The target is a NUDIX hydrolase from Eubacteriales, or possibly one domain of it, and the binder is a 91-residue minibinder.

Target sequence: MRKKSEMQKANEEFVKTYDDSKYPKPSVTADIVIFGMFDKEEDNYRKIAEKELKVLLIQRGAAPYEGCYALPGGFVGSNETIGEAAERELKEETNCNCNFLEQFGTYSNPDRDPRRWVISNGFMALVNAGQEIIQAGDDASDAKWFDVSFQEEAGIWNLCLTHGDEKLHARLEETTSKWDVKKKFKTIESDDLAFDHELILADAIVQLRKWIMETHIAFRLLPEKFTLRELQQIHETVLDTKLLVPAFRRKVADRVEDTGEMTGDAGHRPAKLYREKR

Starting binder: MIYEVILTDINGNQRIVEADIEVDEETEDILYLEVNGKEVPFEILEVDGYEWELFDKENDLFVAIKLEYKDDGSVKAYMQTDTPFVERYVN

Predicted complex (target, then binder):
Amino acid sequence: MRKKSEMQKANEEFVKTYDDSKYPKPSVTADIVIFGMFDKEEDNYRKIAEKELKVLLIQRGAAPYEGCYALPGGFVGSNETIGEAAERELKEETNCNCNFLEQFGTYSNPDRDPRRWVISNGFMALVNAGQEIIQAGDDASDAKWFDVSFQEEAGIWNLCLTHGDEKLHARLEETTSKWDVKKKFKTIESDDLAFDHELILADAIVQLRKWIMETHIAFRLLPEKFTLRELQQIHETVLDTKLLVPAFRRKVADRVEDTGEMTGDAGHRPAKLYREKR
Amino acid sequence: MIYEVILTDINGNQRIVEADIEVDEETEDILYLEVNGKEVPFEILEVDGYEWELFDKENDLFVAIKLEYKDDGSVKAYMQTDTPFVERYVN
């Protein structure tokens, strides 16, 4: 066996002279599914505004997929981690102080980008829509918030994204992983979204629905102080279903604490304000 | 006031029951609840508009009540529990 110093020198020489031209190298990107929770306008003071889940999409101004919508994202540089690139791209696109940014998937189908070999990493970000992160119609950005609907019928999932009169649609077939531990999708039809971004969106929505049931992620979609009704609306909107009020209250009781404050703007019926416990 | 209330239990089963739900005109707090002719003593846990979450101390369960005011001046009343139907509420 060589002396340790000789092995170290041999290793250094190997790296110094290594020719990596034999293997092609993909570009690596981070693409970010940015969810926001918005209030619908409500003129009736006796009704609480409904919530809408939206995702931020950018209309492409050039080939490939000119005119299609895509997720915000970009190239991972050689001097940063994939997570650092996602954070940088999120900041560049939205100038947002989001307090949730997590990777949920890797997308490596060799032909997903028609230009070249690209591997993408899907990240989820959550923002409270009370922060006006991107102004619609900004000449510096083609970003728009789309209402999200993702519903299943007989193993076929329909992804519907709506902004005003613009409606984007994709159909996906549900499959399972080899070990039956997670839901997977295969795209049947997608004409309005760039690359494989319909797959990334579908995975993100399923992951959000799972996490909202299992974690404190709902609080990332709310201001610091909120009513229990608002917390329930967040869950119902993400899950696309109604929940029984008493059952929900029991479910979240140990996740929230009373602030001692009341809403000041609920007409004649102020409501208790809560905050995340811990 | 007496309402025909749509009562929903934890399993999603529904029945129509009669309830007397009295609300203070100034504070809009629920003052009195009677279901199927029998008073329900309660503690108010949460108020949000015309929706209340109550605790029925006698039966040890959570009850949600909603009054939905319609444009034509009519009111629909709903109740939800986190248990199967409680006998005193449906009998």

The site on the target combines helical residues (Leu228, Arg229, Val245, Pro246, Ala247, Arg249 and Arg250) with loops carrying Arg46 to Ile48, Thr227, Leu244, Arg269, Ala271 and Lys272. All structures and outcomes here are a model's predictions, plausible but untested by experiment. Each variant puts substitutions into the parent, the best binder so far.

## Variant 1: Q80E

Is Q80E predicted to compromise binding? No, it strengthens it, and this variant becomes the parent.

On binder strand 7, glutamine and glutamate both pack against the target's Leu244 and Pro246 and hydrogen-bond to its Val245 backbone. The unchanged contacts do not explain the gain, though a negative charge plausibly suits such an arginine-rich site.

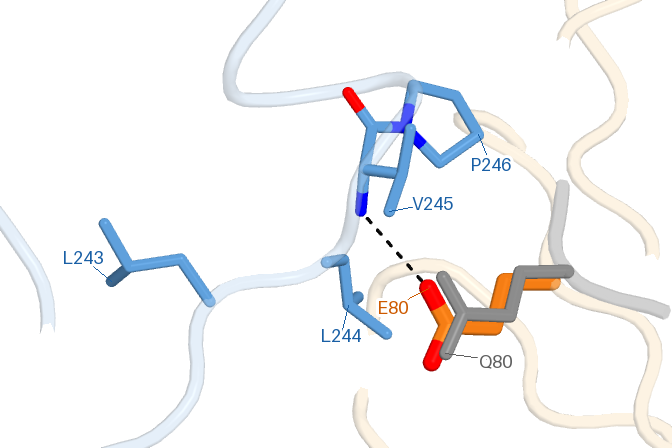
Q80E beside target Leu244, Val245 and Pro246, with the old side chain gray, the new one orange and target residues blue. Each close-up shows one of several predicted models, with close polar atoms joined by dashes; some don't hold up in repeat predictions, and the text doesn't count them.

## Variant 2: V47I and D71A

Would swapping the parent for the V47I, D71A variant improve predicted binding? No, it is a lateral move, and the parent stays.

Isoleucine on binder strand 4 rests against target Arg269, as valine does. Alanine at loop position 71 gives up a salt bridge to target Lys47, while the binder's Glu28 and Glu46 gain bridges to target Arg46 and Arg249. These changes may offset each other.

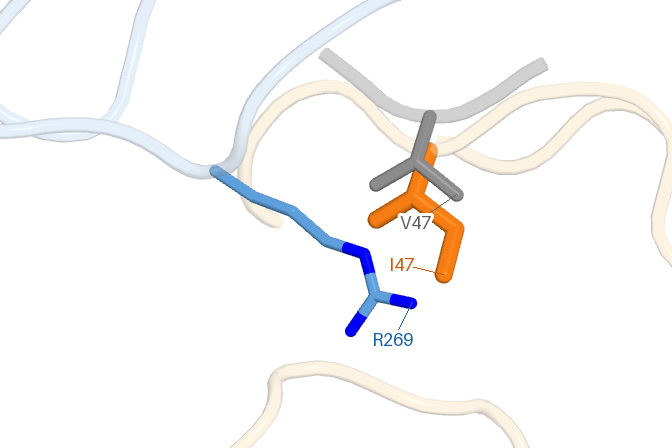
V47I beside target Arg269.

## Variant 3: F62Q and A64L

Do F62Q and A64L weaken the modelled interaction? Yes, severely, and the pair is dropped.

On the parent's strand 6, Phe62 lies against target Pro246, Arg249 and Arg250, and Ala64 against Val245 and Pro246. The variant cannot be placed reliably on the target. Glutamine removes a broad aromatic surface and leucine may crowd a snug spot, so either could be responsible.

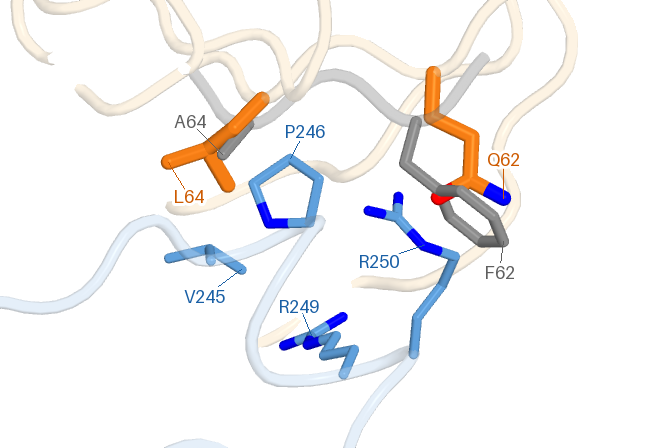
F62Q and A64L with target Val245, Pro246, Arg249 and Arg250.

## Variant 4: Y50E and E51P

How does predicted binding shift, if at all, with Y50E and E51P? It falls sharply, so the parent stays.

The parent's loop residue Tyr50 leans on target Arg46, while Glu51 on strand 5 touches target Ile48 and forms a salt bridge with Arg229. No dependable binding arrangement emerges for the variant. Proline removes a charge and a backbone hydrogen-bond donor, possibly distorting the strand, but the lost tyrosine ring may matter too.

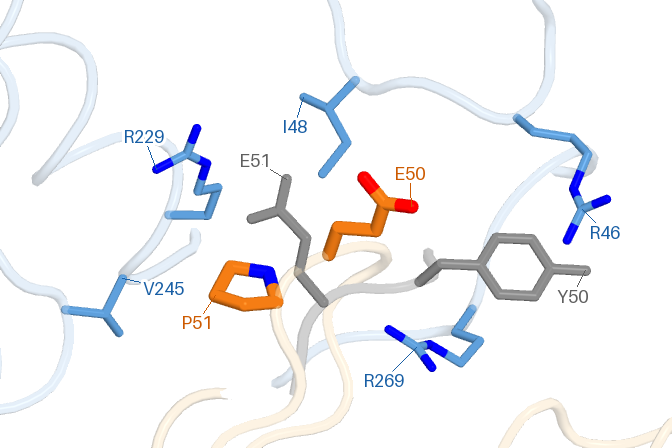
Y50E and E51P near target Arg46, Ile48 and Arg229.

## Variant 5: F62Y and D82E

Do F62Y and D82E compromise binding in the model? They strengthen it instead, and both pass into the new parent.

Tyrosine keeps the ring's packing against target Pro246, Arg249 and Arg250. Glutamate at binder loop position 82 keeps the Pro246 contact and the Arg250 salt bridge, though a backbone hydrogen bond to Arg250 disappears. Binder Glu46 also gains a bridge to target Arg249. A longer acid and a more polar ring may both suit these arginines, but their contributions cannot be separated.

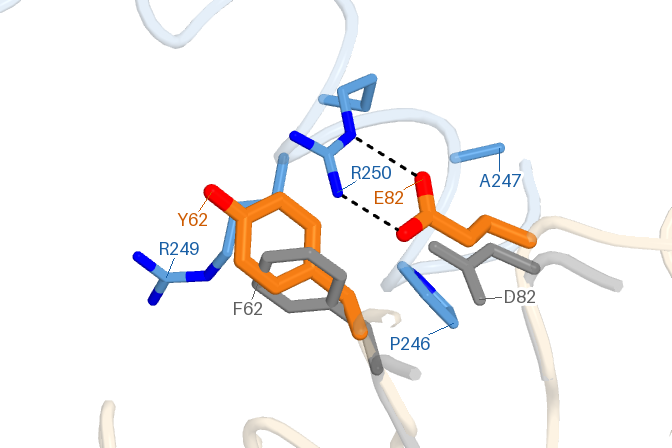
F62Y and D82E with target Pro246, Arg249 and Arg250.

## Variant 6: D48N

Would replacing the parent with the D48N variant improve predicted binding? No, the two are about level, and the parent is retained.

Aspartate on binder strand 4 only grazes target Ile48, and asparagine merely brushes Ile48, Arg229 and Ala271. With so little contact, the charge here seems dispensable.

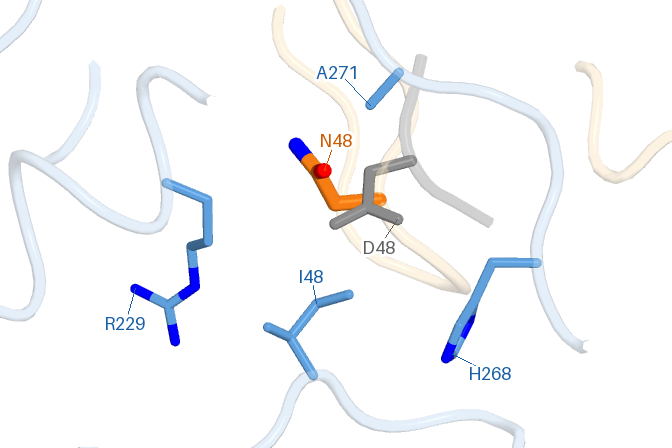
D48N near target Ile48, Arg229 and Ala271.

## Variant 7: E53Q and E80W

Are E53Q and E80W expected to weaken the interaction? Yes, greatly, and neither is kept.

The parent's Glu53, on strand 5, touches target Val245 and pairs with Arg249, while its Glu80 hydrogen-bonds to the Val245 backbone. The model finds no convincing fit for the variant. Both acids are lost together, and tryptophan may also be too bulky beside target Leu244 and Pro246, so the cause remains ambiguous.

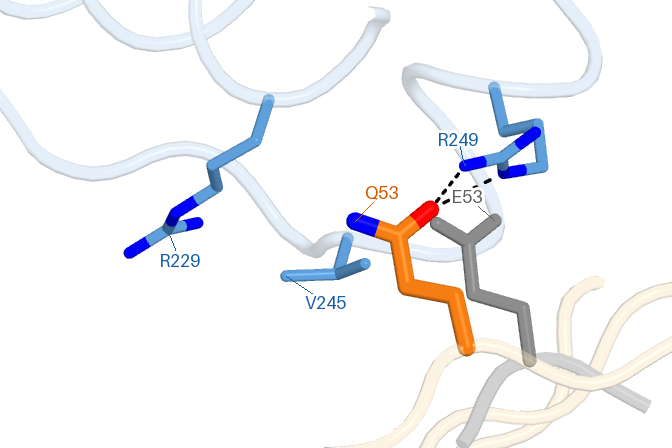
E53Q with target Arg229, Val245 and Arg249.

## Variant 8: D48N and E53D

Which way, if any, does computed binding move with D48N and E53D? It moves upward, and this variant becomes the parent.

Binder Asp53 keeps the contact with target Val245 and now forms salt bridges to both Arg229 and Arg249. Binder Asn48 goes from grazing target Ile48 to hydrogen-bonding with its backbone, and binder Glu46 exchanges a hydrogen bond to target Tyr274 for one to Thr227. Since D48N alone changes little, the shorter acid probably drives the gain, although the substitutions may cooperate.

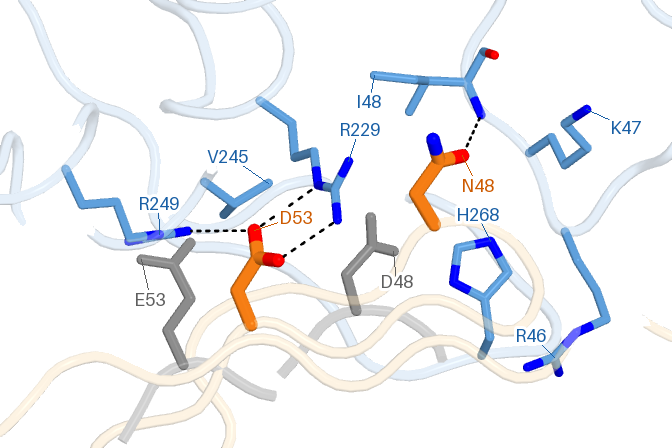
D48N and E53D with target Ile48, Arg229, Val245 and Arg249.

## Variant 9: I10L and D53L

Is binding predicted to suffer with I10L and D53L? Yes, it is compromised, and the parent stays.

At binder loop position 10, either side chain touches target Ala247. Leucine at 53 packs against target Val245 and Arg249 but cannot form the aspartate's salt bridges. That is the likelier cause, and new bridges from binder Glu51 to target Lys47 and from binder Asp60 to target Arg250 evidently do not compensate.

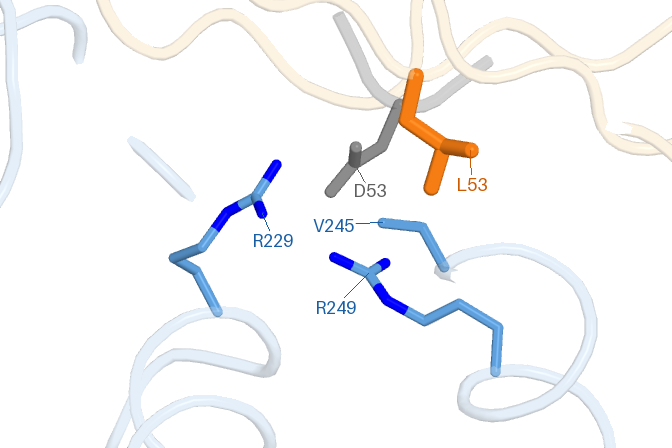
D53L with target Arg229, Val245 and Arg249.

## Variant 10: L61K

Would trading the parent for the L61K variant improve modelled binding? No, it makes little difference, and the substitution is not adopted.

Leucine and lysine on binder strand 6 both just skim target Arg250. A positive charge near arginine could be repulsive, but this position appears too peripheral for that to matter.

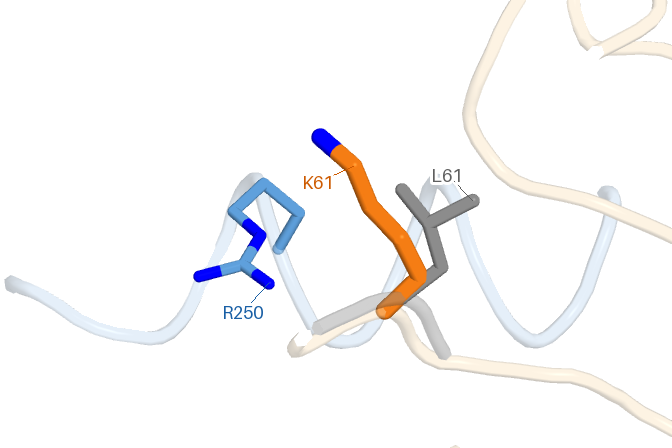
L61K near target Arg250.

## Variant 11: E46M and E82D

Do E46M and E82D weaken the predicted interaction? Yes, by a wide margin, so both are discarded.

The parent's Glu46, on strand 4, hydrogen-bonds to target Thr227 and the Arg229 backbone, touches Ala271 and forms a salt bridge with Arg249. Methionine retains only packing against Arg229. Binder Asp82 still touches target Pro246 and pairs with Arg250, so losing the polar network at 46 probably accounts for much of the decline.

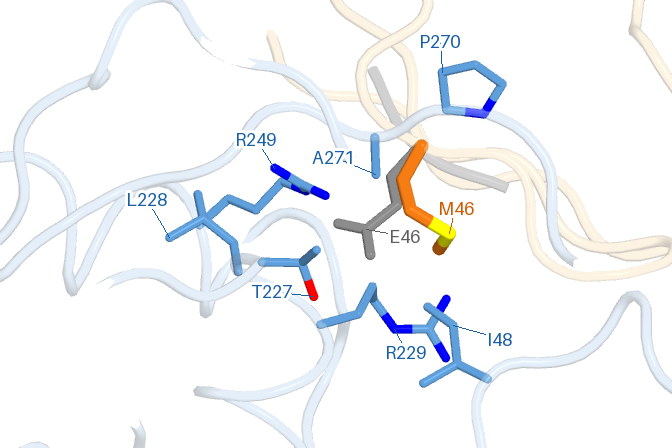
E46M with target Thr227, Arg229, Arg249 and Ala271.

## Variant 12: I44M and L45F

How does modelled binding respond to I44M and L45F? It shifts downward, and the parent stays.

Both positions lie on binder strand 4. Methionine loses the isoleucine's steady contact with target Arg269. Phenylalanine keeps the leucine's contact with target Arg249 and adds Leu228, yet binder Asp53 no longer packs against target Val245. The larger ring may disturb the fit, though either substitution could be the cause.

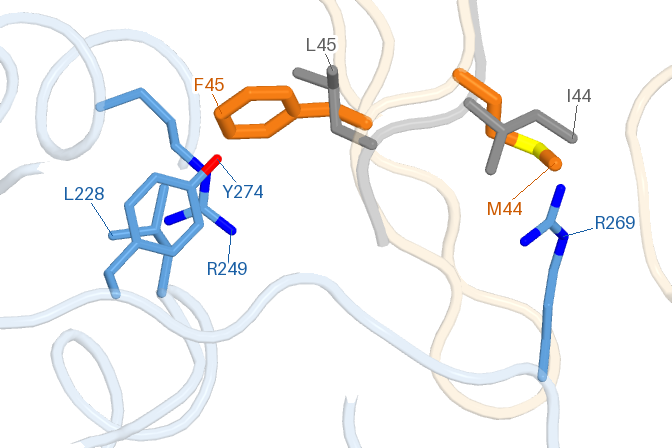
I44M and L45F with target Leu228, Arg249 and Arg269.

## Variant 13: L45F and Y50F

Do L45F and Y50F compromise predicted binding? Yes, badly, and neither goes forward.

Here binder Phe45 leaves target Arg249 and only brushes Leu228, Lys272 and Tyr274. Binder Phe50 loses the tyrosine's packing against target Arg46, and neighbouring Gly49 loses a hydrogen bond to that arginine. The drop exceeds that of the previous L45F variant, hinting that the tyrosine hydroxyl helps seat this loop, but Y50F is not tested alone.

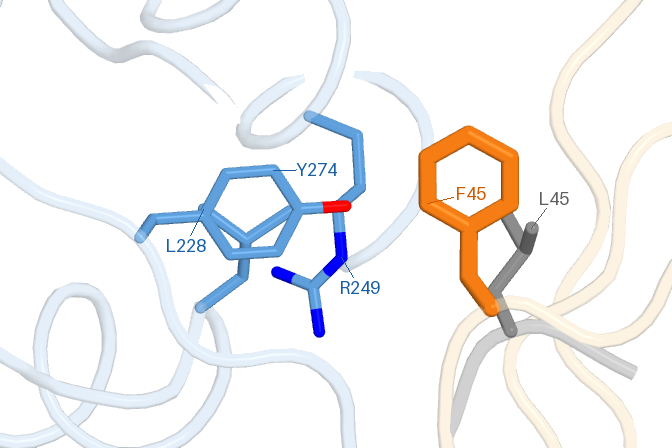
L45F with target Leu228, Arg249 and Tyr274.

## Variant 14: E80Q and E82D

Would the E80Q, E82D variant be a predicted improvement on the parent? No, it is a setback, and both glutamates stay.

Restoring the starting residues preserves their contacts with target Leu244 to Pro246 and Arg250. Elsewhere, binder Ile44 loses target Arg269 and binder Asp53 loses target Val245, while new contacts form with target Lys272. The local contacts offer no explanation, but the result agrees with the earlier benefit of Q80E alone.

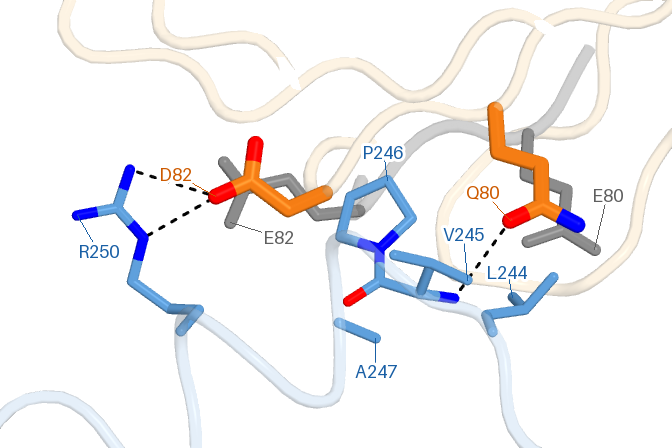
E80Q and E82D with target Leu244, Val245, Pro246 and Arg250.

## Variant 15: D29E and L45I

Does the computed interaction weaken with D29E and L45I? Yes, it does, and the parent is kept.

The parent's loop residue Asp29 forms a salt bridge with target Arg269, whereas glutamate makes only glancing contact. Isoleucine at binder position 45 trades firm packing on target Arg249 for faint contact with it, Leu228 and Tyr274. Both substitutions preserve chemical class, which suggests that length or branching matters at one or both positions.

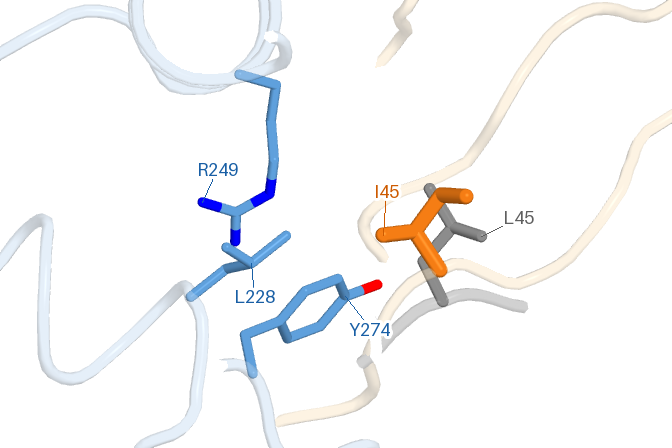
L45I with target Leu228, Arg249 and Tyr274.

## Variant 16: E51L and E82D

What shift in binding, if any, is predicted for E51L and E82D? A steep fall, so the parent stays.

Binder Leu51 packs against target Arg229 and Val245 but loses the salt bridge to Arg229. Binder Asp82 touches only target Pro246 and no longer pairs with Arg250. Because E82D keeps that bridge in other variants, the combined loss of charge pairing probably explains the decline better than the shorter acid alone.

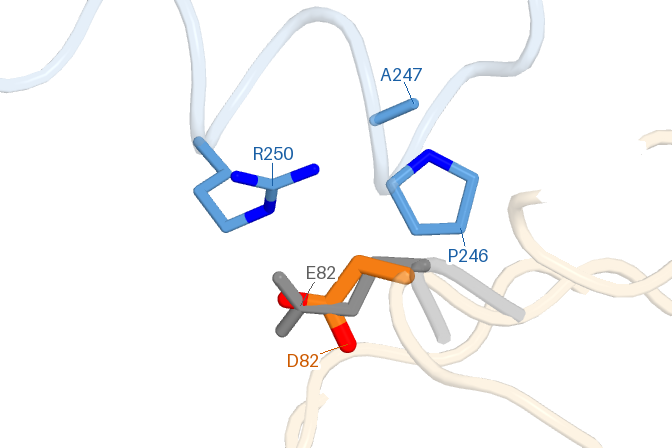
E82D with target Pro246, Ala247 and Arg250.

## The resulting binder

The best design is variant 8, carrying D48N, E53D, F62Y, Q80E and D82E. It is predicted to bind far better than the starting binder, and its interface is modelled with confidence.

Final sequence: MIYEVILTDINGNQRIVEADIEVDEETEDILYLEVNGKEVPFEILEVNGYEWDLFDKENDLYVAIKLEYKDDGSVKAYMETETPFVERYVN

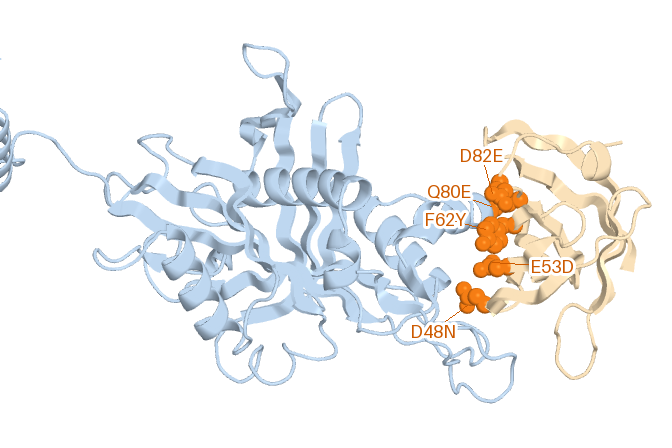
The final complex, with the target pale blue, the binder pale orange and side chains that differ from the start as orange spheres.

## What this target wants

The predictions favor acids placed precisely against the target's arginines. On the binder, Glu46, Glu51 and Asp53 engage target Arg229 and Arg249, Glu82 meets Arg250, and Asp29 meets Arg269. Binder Glu80 is preferred to glutamine beside the target's Val245 backbone. Length seems to count, with aspartate favored at 53 and, less certainly, aspartate at 29 and glutamate at 82.

Around these charges, the favored binder has an aromatic ring at 62 and a small residue at 64 against target Pro246, Leu45 against target Arg249, and Tyr50 against target Arg46. Binder positions 47, 48, 61 and 71 appear tolerant of the changes tried, with asparagine at 48 able to reach the target backbone.

The predictions argue against hydrophobic replacements for the central acids, proline at 51, extra bulk at 64 or 80, and reshaping Leu45. Those warnings come from paired substitutions, so each is less certain than the overall pattern.